# Mutating an antibody Fv against a single-stranded DNA-binding protein

The target, a single-stranded DNA-binding protein from Ottowia: MASTNMAVLTGYLGTDPEKRYFPDGTPQTTFRMGTTERWKDKNTGEPKSHTEWHNIVTQKGTAEFAATYLKKGDSVQVIGKLRTRKWTDRNGVDRYTTEIRSSDVQSLERKPADKAAPTTPPPQEEAPPEVSPDTRGFADMDDDLPF

The starting Fv: VH: QVQLVQSGAEVKKPGSSVKVSCKASGGTLKRSEIGWVRQAPGQGLEWVGSVIPIVGKPNYARKFQGRVTITADKSSNIAYMELTSLRFEDTAVYYCAREIPIYDDEGRYSFHGALDVWGQGTTVTVSS VL: QSALTQPPSASGSPGQSVTISCTGTYNNIGNGRYVSWYQQHAGKVPKLMIFEDNKRPSGVPDRFSGSKSGNTASLTVSGLQAEDEADYYCSSLASRNDEIVFGGGTKLTVL

Predicted structure:
Amino acid sequence: MASTNMAVLTGYLGTDPEKRYFPDGTPQTTFRMGTTERWKDKNTGEPKSHTEWHNIVTQKGTAEFAATYLKKGDSVQVIGKLRTRKWTDRNGVDRYTTEIRSSDVQSLERKPADKAAPTTPPPQEEAPPEVSPDTRGFADMDDDLPF
Amino acid sequence: QVQLVQSGAEVKKPGSSVKVSCKASGGTLKRSEIGWVRQAPGQGLEWVGSVIPIVGKPNYARKFQGRVTITADKSSNIAYMELTSLRFEDTAVYYCAREIPIYDDEGRYSFHGALDVWGQGTTVTVSS
Amino acid sequence: QSALTQPPSASGSPGQSVTISCTGTYNNIGNGRYVSWYQQHAGKVPKLMIFEDNKRPSGVPDRFSGSKSGNTASLTVSGLQAEDEADYYCSSLASRNDEIVFGGGTKLTVL
């Protein structure tokens, strides 16, 4: 039986794309994007909002596109599938990260001539920091993994 | 313990080209990011571009796009920077420098722009 | 014109602390990108002193420390010694193209 696992997201980058490489040099680019709901409080009239943050993972050609053309604050549409991975932090605590493994990323930004405004860009919400499993490889200067 | 050794000084005429080499010893450049940074006399540091040898695709500062070619040969542990259409303002010391990869728990790697090993520099003088 | 702004000079007496600022924009430091600091003695090659905002490579004394807040990164040199007299550069990645951008440099004089 077929299952469906699909996410379609339209929103804004909350981080710059971060490019990584598999050992063979194949690129992968990650970024976080926010999807924001806005409404007004019915009783007070105050504007309200909520932003949901998503971890986007792209590979190969889509990774090159994202790393080259997207930046924090850009509007984007992402189509992909959900994947949750388990990892253990430096304190031995198991953590779970849900990612959108993207098959399609499309910039919704206007062409550069339309963006020639001179001043400070509008504020956008920044993605909250996340705990990362990354380690600096200073001790592996002689390590060249054969593949 | 990796060391970067660059080719010798060059004197060039305007309009010509220069190619500077950077050879690693005591380790491999294969998955390192090899950057090129120049410093004009009495001036600060300016990034020119970089390459990861196993990836092969270089990244250039926009200022140099179209005039610079950065390559690497992972099997011989040598990186190259070629700058064409030389001008008087290209007179500088050209450094190669590298950043070692930052590995995650799945063996993927990335870079954060920290150049931890520097070559001795190559003086390029553009003079008539 | 440097993408990152540093004071052109700084000074302190032996044993004092000096802080060198590095101010960027929304397109680099203000975008959460990591900051590095380099020391360059006259006629020598640059040496990495701080990476990832506040980390020291092996062999760098702990009297060198880094911090970052908003658009501004800082290098603090405590317990100044004569050997600390040098030029200091900050760097960060730019938001687009992943260019490394440097500050204009700060000449630190130990009085």
């Amino acid at each position: 039986m077929a299952s469906t696992n699909m996410a379609v997201l339209t929103g804004y980058l909350g981080t710059d794309p971060e490019k990584r490489y598999f050992p063979d040099g194949t690129p992968q680019t990650t970024f976080r994007m926010g999807t924001t709901e806005r409404w007004k409080d019915k009783n007070t009239g105050e504007p309200k909002s909520h932003t949901e943050w998503h971890n986007i993972v792209t590979q190969k050609g889509t990774a090159e596109f994202a790393a080259t053309y997207l930046k924090k604050g850009d509007s984007v549409q992402v189509i992909g599938k959900l994947r949750t991975r388990k990892w253990t932090d430096r304190n031995g605590v198991d953590r779970y990260t849900t990612e959108i493994r993207s098959s399609d990323v499309q910039s919704l930004e206007r062409k550069p001539a339309d963006k020639a405004a001179p001043t400070t860009p509008p504020p956008q919400e920044e993605a909250p920091p996340e705990v990362s499993p990354d380690t600096r490889g200073f001790a592996d200067m002689d390590d060249d993994l054969p593949f | 313990q990796v060391q970067l050794v660059q080719s010798g000084a060059e004197v060039k005429k305007p309009g010509s080209s220069v190619k500077v080499s950077c050879k690693a010893s005591g380790g491999t450049l294969k998955r390192s990011e090899i950057g090129w940074v120049r410093q004009a006399p009495g001036q600060g540091l300016e990034w020119v571009g970089s390459v990861i040898p196993i990836v092969g695709k270089p990244n250039y500062a926009r200022k140099f796009q179209g005039r610079v070619t950065i390559t690497a040969d992972k099997s011989s542990n040598i990186a190259y920077m070629e700058l064409t259409s030389l001008r008087f303002e290209d007179t500088a010391v050209y450094y190669c420098a590298r950043e070692i990869p930052i590995y995650d728990d799945e063996g993927r790697y990335s870079f954060h722009g920290a150049l931890d090993v520097w070559g001795q520099g190559t003086t390029v003088t553009v003079s008539s | 014109q440097s993408a990152l702004t540093q004071p052109p000079s700084a000074s302190g007496s032996p044993g004092q602390s000096v802080t060198i600022s590095c101010t960027g924009t929304y397109n680099n430091i203000g975008n959460g990108r990591y900051v590095s600091w380099y020391q360059q003695h006259a006629g020598k090659v640059p040496k990495l002193m701080i990476f990832e905002d506040n980390k020291r490579p092996s062999g760098v004394p702990d009297r060198f420390s880094g911090s970052k807040s908003g658009n501004t990164a800082s290098l603090t040199v405590s317990g100044l010694q004569a050997e600390d007299e040098a030029d200091y550069y900050c760097s960060s990645l730019a938001s687009r193209n992943d260019e490394i951008v440097f500050g204009g440099g700060t000449k630190l004089t130990v009085l």

The starting site centres on target R20, Y21, F22 and P23, a strand running into a loop at D24 and G25. Heavy CDR3 lies along the strand, while heavy CDR1 and CDR2 meet the turn. Numbering is sequential along each chain. All structures and binding outcomes here come from a prediction model, not from measurements. Each round is compared with the parent sequence, the best design up to that point.

## The turn at target P23–G25

Round 1 combines heavy I54→V with light Y26→H and R33→N. Heavy I54 rests against target D24, and neither light residue has a steady contact. By the model, binding is about as likely as before, so the parent stays. The pose shifts, and V54 touches both D24 and G25, while the light positions remain unengaged. Valine seems an adequate substitute at this edge.

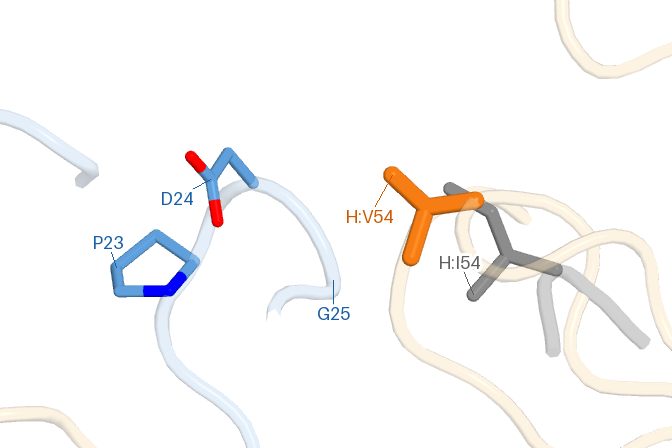
Heavy I54→V beside target P23, D24 and G25, with the old side chain in gray, the new one in orange and the target in blue. In every panel, a dashed line is a polar contact in that particular model; the text counts only contacts that most of the models share.

Round 2 makes heavy V55→T, I100→K and Y103→E. Only V55 has steady contacts, against target Y21 and G25. The model rates this variant less likely to bind, and it is dropped. T55 leaves Y21 and only grazes G25, while K100 and E103 find no partner. In the shifted pose, heavy I54 gains G25, but heavy R31 loses a hydrogen bond to P23 and heavy Y109 its packing there. A hydroxyl may suit the Y21 ring less well than a methyl, though any of the three mutations could be responsible.

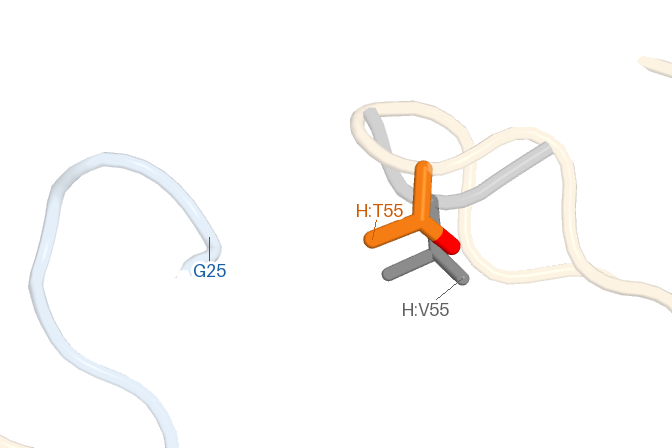
Heavy V55→T near target G25, with the old binder laid onto the new pose.

Round 3 tests heavy R31→L alone. The arginine lies against target P23 and hydrogen-bonds to its backbone. Binding becomes less likely, by the model, so R31 stays. Leucine still touches P23, but the hydrogen bond is gone, and heavy Y109 slips off the proline as the pose moves. This position probably benefits from a side chain that can donate a hydrogen bond.

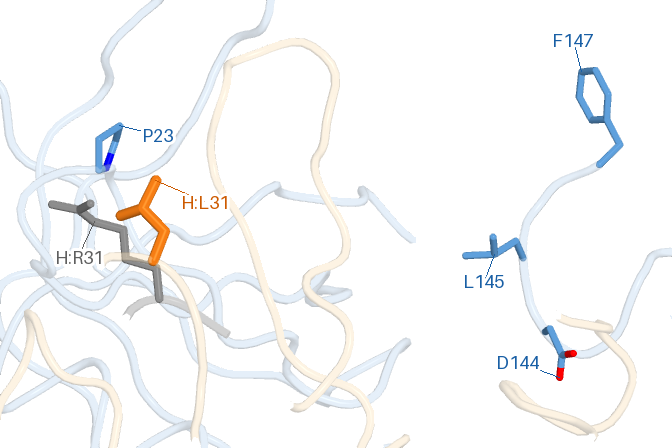
Heavy R31→L with target P23, D144, L145 and F147.

## Charged residues and the light-chain edge

Round 4 brings together heavy I100→K, heavy E106→Q and light R33→K. E106 brushes target R85, and the other two have no steady contact. This design is more likely to bind, by the model, and becomes the parent sequence. Light K33 forms a salt bridge with target D16, and the pose shifts so that heavy R108 no longer sits near the like charge of R85. Neither K100 nor Q106 has a steady partner. Better electrostatics is a plausible explanation, but no single mutation can take the credit.

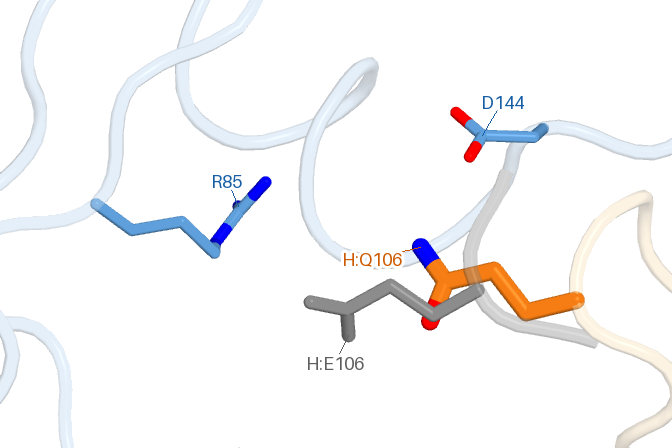
Heavy E106→Q with target R85 and D144.

Round 5 changes light Y26→H, N97→T and D98→L. Y26 grazes target K71, N97 makes a backbone-to-backbone hydrogen bond with T68, and D98 skims K19 and A67. The predicted likelihood of binding hardly moves, and the parent is kept. H26 still grazes K71 in a shifted pose, while T97 and L98 touch nothing steadily. These light CDR3 contacts appear dispensable.

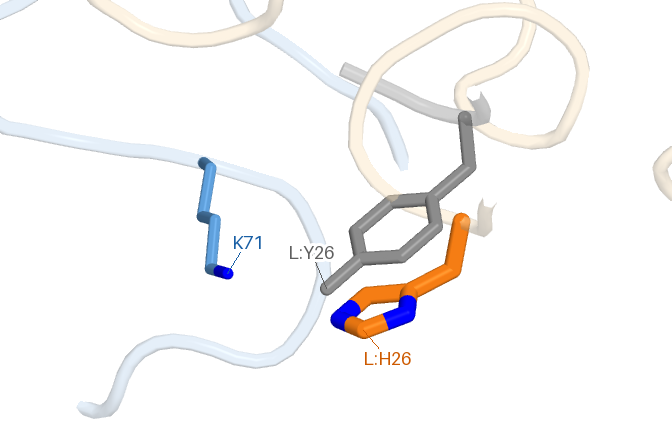
Light Y26→H next to target K71.

## Heavy CDR3 and its neighbours along the strand

Round 6 is the single mutation heavy R108→L. The arginine lies across target R20, Y21 and F22 and hydrogen-bonds to Q28, with its charge close to that of R20. The model finds the mutant far more likely to bind, making it the new parent sequence.

Leucine packs against all four of those residues. It probably keeps the nonpolar contact that arginine's stem supplied while removing the repulsion from R20. The pose also adjusts: heavy K100 gains a hydrogen bond to the backbone of D140 in the target's acidic tail, heavy Q106 settles against R85, and heavy R31 gains packing on P23. The light chain gives up a hydrogen bond (S95 to target D16) and a salt bridge (R96 to target D74), so those links look less valuable than a good fit at the strand.

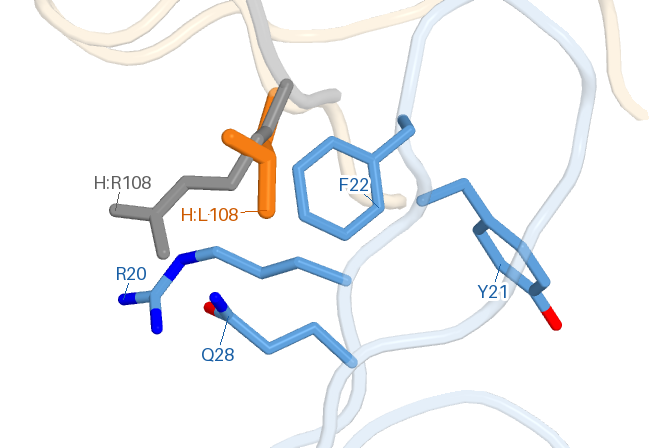
Heavy R108→L against target R20, Y21, F22 and Q28, with the old binder laid onto the new pose.

Round 7 tries heavy Y103→F, where the tyrosine now touches target L145 and F147. By the model, binding is about equally likely, and Y103 is retained. Phenylalanine keeps only L145. Heavy R31 gains a hydrogen bond to the F147 backbone, while heavy K100 loses the one to D140. The tyrosine hydroxyl seems to add little.

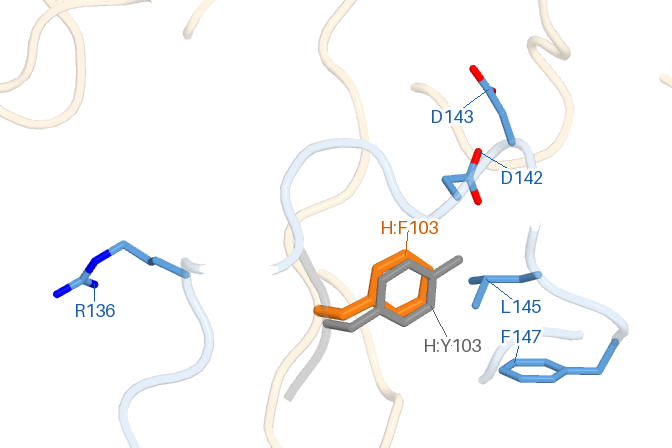
Heavy Y103→F among target R136, D142, D143, L145 and F147.

Round 8 makes heavy I52→W, heavy Y103→H and light Y26→E. I52 sits on target Y21, Y103 on L145 and F147, and Y26 just reaches K72. The result is far less likely to bind, by the model, and is discarded. W52 touches Y21 and G25, H103 keeps only F147, and E26 has no partner. As the pose shifts, heavy R31, I54 and V55 lose their packing on P23, D24 and Y21 respectively. Tryptophan's bulk may push its neighbours away, although the other mutations could contribute.

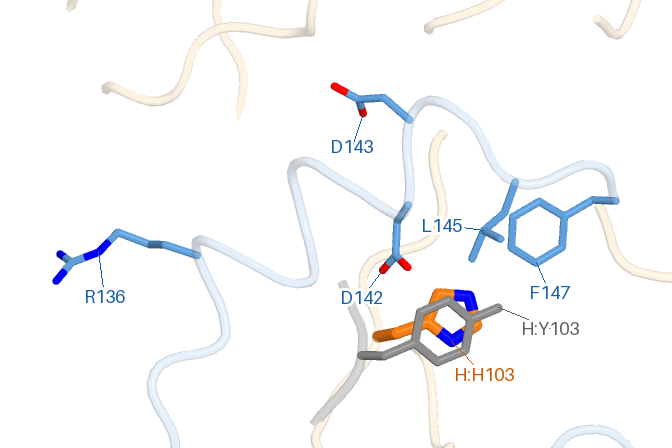
Heavy Y103→H among target R136, D142, D143, L145 and F147.

Round 9 combines heavy D105→E, heavy Y109→F and light N31→F. D105 brushes target W87 and T135, and N31 hydrogen-bonds to D16. Y109 covers Y21, F22 and P23, and its backbone hydrogen-bonds to that of Y21. The model sees little change in the chance of binding, so the parent stands. F109 preserves all the tyrosine's contacts, suggesting that ring and backbone do the work. E105 reaches P133 and heavy I54 gains G25, while light F31 loses D16 and heavy K100 loses its backbone bond to D140.

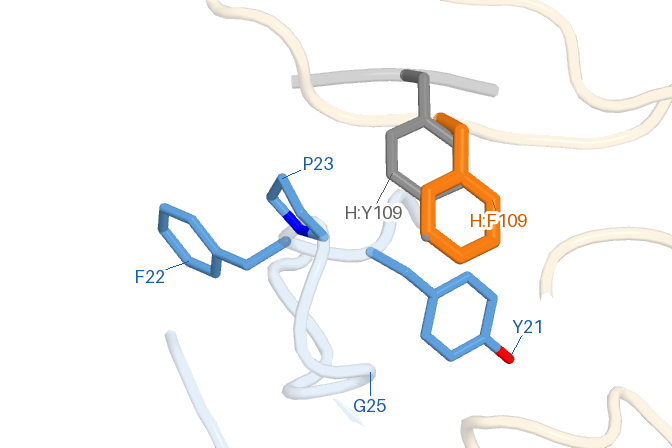
Heavy Y109→F over target Y21, F22, P23 and G25.

Round 10 introduces heavy L108→N, heavy F111→Q and light N31→D. L108 spans target R20, Y21, F22 and Q28, and N31 bonds to D16. F111, which began on Y21, has no steady contact in this parent. Predicted binding becomes far less likely, and the set is rejected. N108 hydrogen-bonds to Q28 and touches F22 but leaves R20 and Y21. Q111 and D31 have no partners, and the shifted pose lacks heavy K100's backbone bond to D140. Lost nonpolar packing at 108 is a likely cause, though light D31 might also be repelled by target D16.

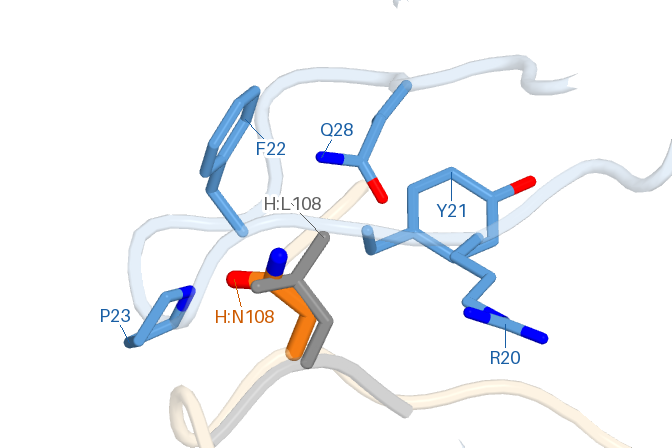
Heavy L108→N with target R20, Y21, F22, P23 and Q28.

Round 11 makes heavy R98→P at the base of CDR3, where the arginine has no steady target contact. The mutant is about as likely to bind, by the model, and is not carried forward. Proline makes no contact either. The pose shifts and heavy K100 again loses its backbone bond to D140, which suggests that this bond is not essential.

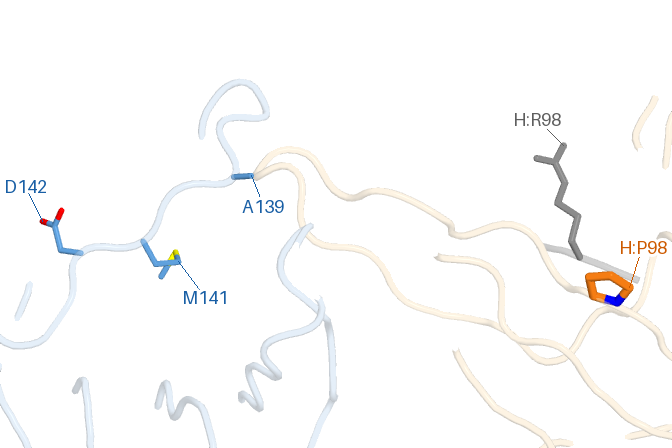
Heavy R98→P near target A139, M141 and D142.

Round 12 changes heavy I54→H, K100→L and Y109→G. I54 touches target D24, K100 holds D140 through packing, a salt bridge and the backbone bond, and Y109 lies along Y21–P23. By the model, this variant is far less likely to bind, leaving the parent in place. It has no reliable pose from which to read contacts. Removing the ring at 109 and the charge at 100 could each hurt, and H54 cannot be ruled out.

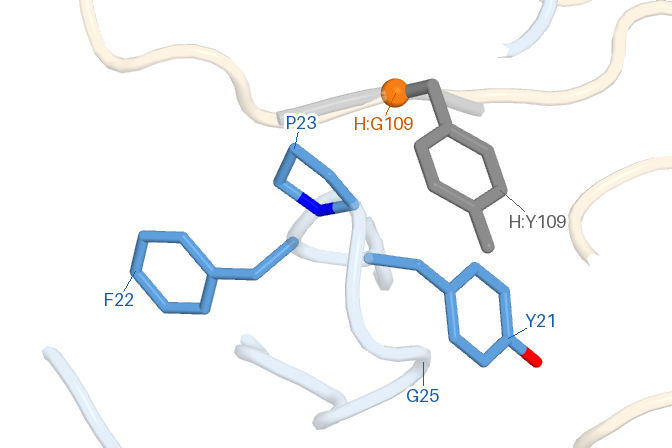
Heavy Y109→G with target Y21, F22, P23 and G25.

Round 13 takes heavy P101→D, D104→L and L108→A together. P101 has no steady contact, D104 forms a salt bridge with target R20, and L108 packs beside it. The model's chance of binding falls sharply, so none is kept. Again the binder cannot be placed with confidence. Plausibly, R20 loses both its counter-charge and its nonpolar neighbour, and replacing the proline may loosen the loop.

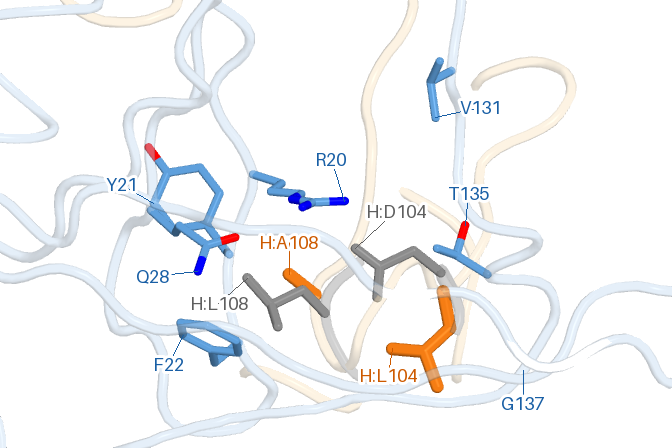
Heavy L108→A and D104→L with target R20, Y21, F22, Q28, V131, T135 and G137.

## Around the target's C-terminal tail

Round 14 tests heavy R31→W, replacing the residue that touches target P23 and bonds to its backbone. Binding is neither more nor less likely to any clear degree, by the model, and the parent remains. Tryptophan keeps the P23 hydrogen bond and packs against P146 instead, while heavy K100's backbone bond to D140 drops out. Together with the leucine result on an earlier parent, this suggests that hydrogen bonding matters more than charge at 31.

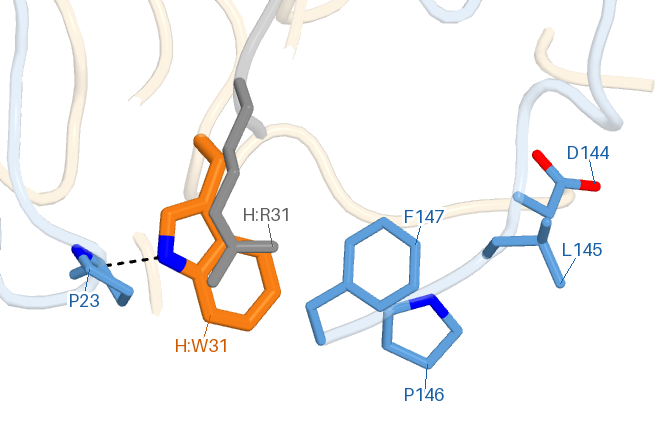
Heavy R31→W with target P23, D144, L145, P146 and F147.

Round 15 makes light Y26→F, where the tyrosine only grazes target K72. The model puts it level with the parent sequence, which is retained. F26 lies against T119, T120 and P121, and light F51 picks up F138. The contacts do not explain why this extra packing brings no gain, though the segment may be too flexible to offer a firm hold.

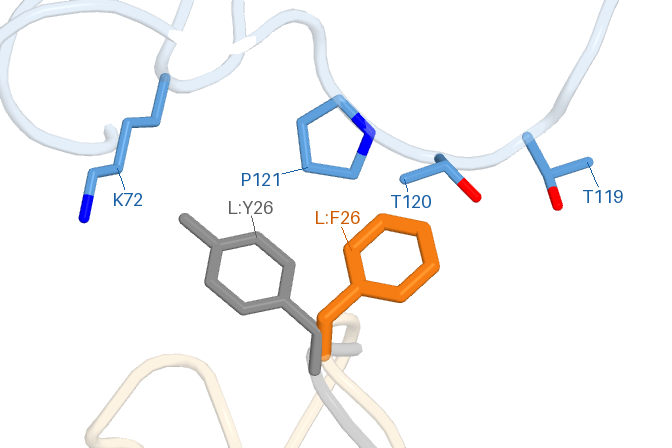
Light Y26→F with target K72, T119, T120 and P121.

Round 16 combines heavy K100→I, Y103→E and Q106→E. K100 pairs with target D140, Y103 touches L145 and F147, and Q106 rests on R85. This combination is far less likely to bind, by the model, and is set aside. The pose shifts, I100 and E103 have no steady contacts, and E106 moves to A139. Removing a positive charge and adding two negative ones probably suits the aspartate-rich tail poorly, and the ring at 103 is lost too.

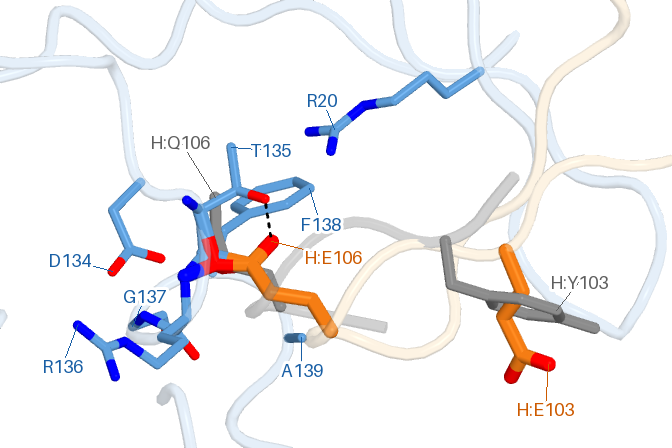
Heavy Q106→E and Y103→E near target R20 and D134–A139.

## What the predictions favor at this site

The best design is the parent sequence from round 6, carrying heavy I100→K, E106→Q and R108→L plus light R33→K. By the model, it is far more likely to bind than the starting Fv, and its interface is confidently predicted.

Its sequence: VH: QVQLVQSGAEVKKPGSSVKVSCKASGGTLKRSEIGWVRQAPGQGLEWVGSVIPIVGKPNYARKFQGRVTITADKSSNIAYMELTSLRFEDTAVYYCAREKPIYDDQGLYSFHGALDVWGQGTTVTVSS VL: QSALTQPPSASGSPGQSVTISCTGTYNNIGNGKYVSWYQQHAGKVPKLMIFEDNKRPSGVPDRFSGSKSGNTASLTVSGLQAEDEADYYCSSLASRNDEIVFGGGTKLTVL

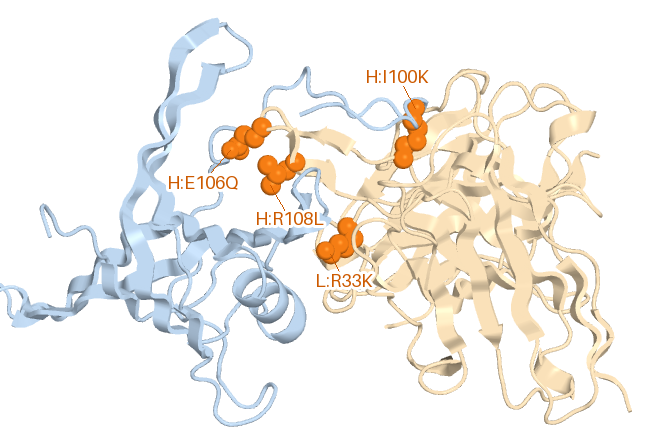
The whole final complex, with the target in pale blue, the binder in pale orange and side chains that differ from the start as orange spheres.

The predictions favor a heavy-chain grip on target R20–G25. The clearest preference is leucine at heavy 108, which packs across the strand without placing a positive charge beside R20. Around it, they favor acidic D104 paired with R20, a tyrosine or phenylalanine at 109, and modest aliphatic residues at 52, 54 and 55. Heavy 31 appears to need a hydrogen-bond donor for the P23 backbone.

Toward the tail, the favored set is heavy K100 against D140, tyrosine or phenylalanine at 103 against L145, and neutral Q106, which rests on R85. The light chain looks more peripheral, with several of its contacts lost at no apparent cost.

The predictions argue against arginine at heavy 108 and leucine at heavy 31. With less certainty, because these changes came in groups, they also disfavor a small or polar residue at heavy 108, tryptophan at 52, loss of the ring at 109 or the acid at 104, and extra negative charge facing the tail.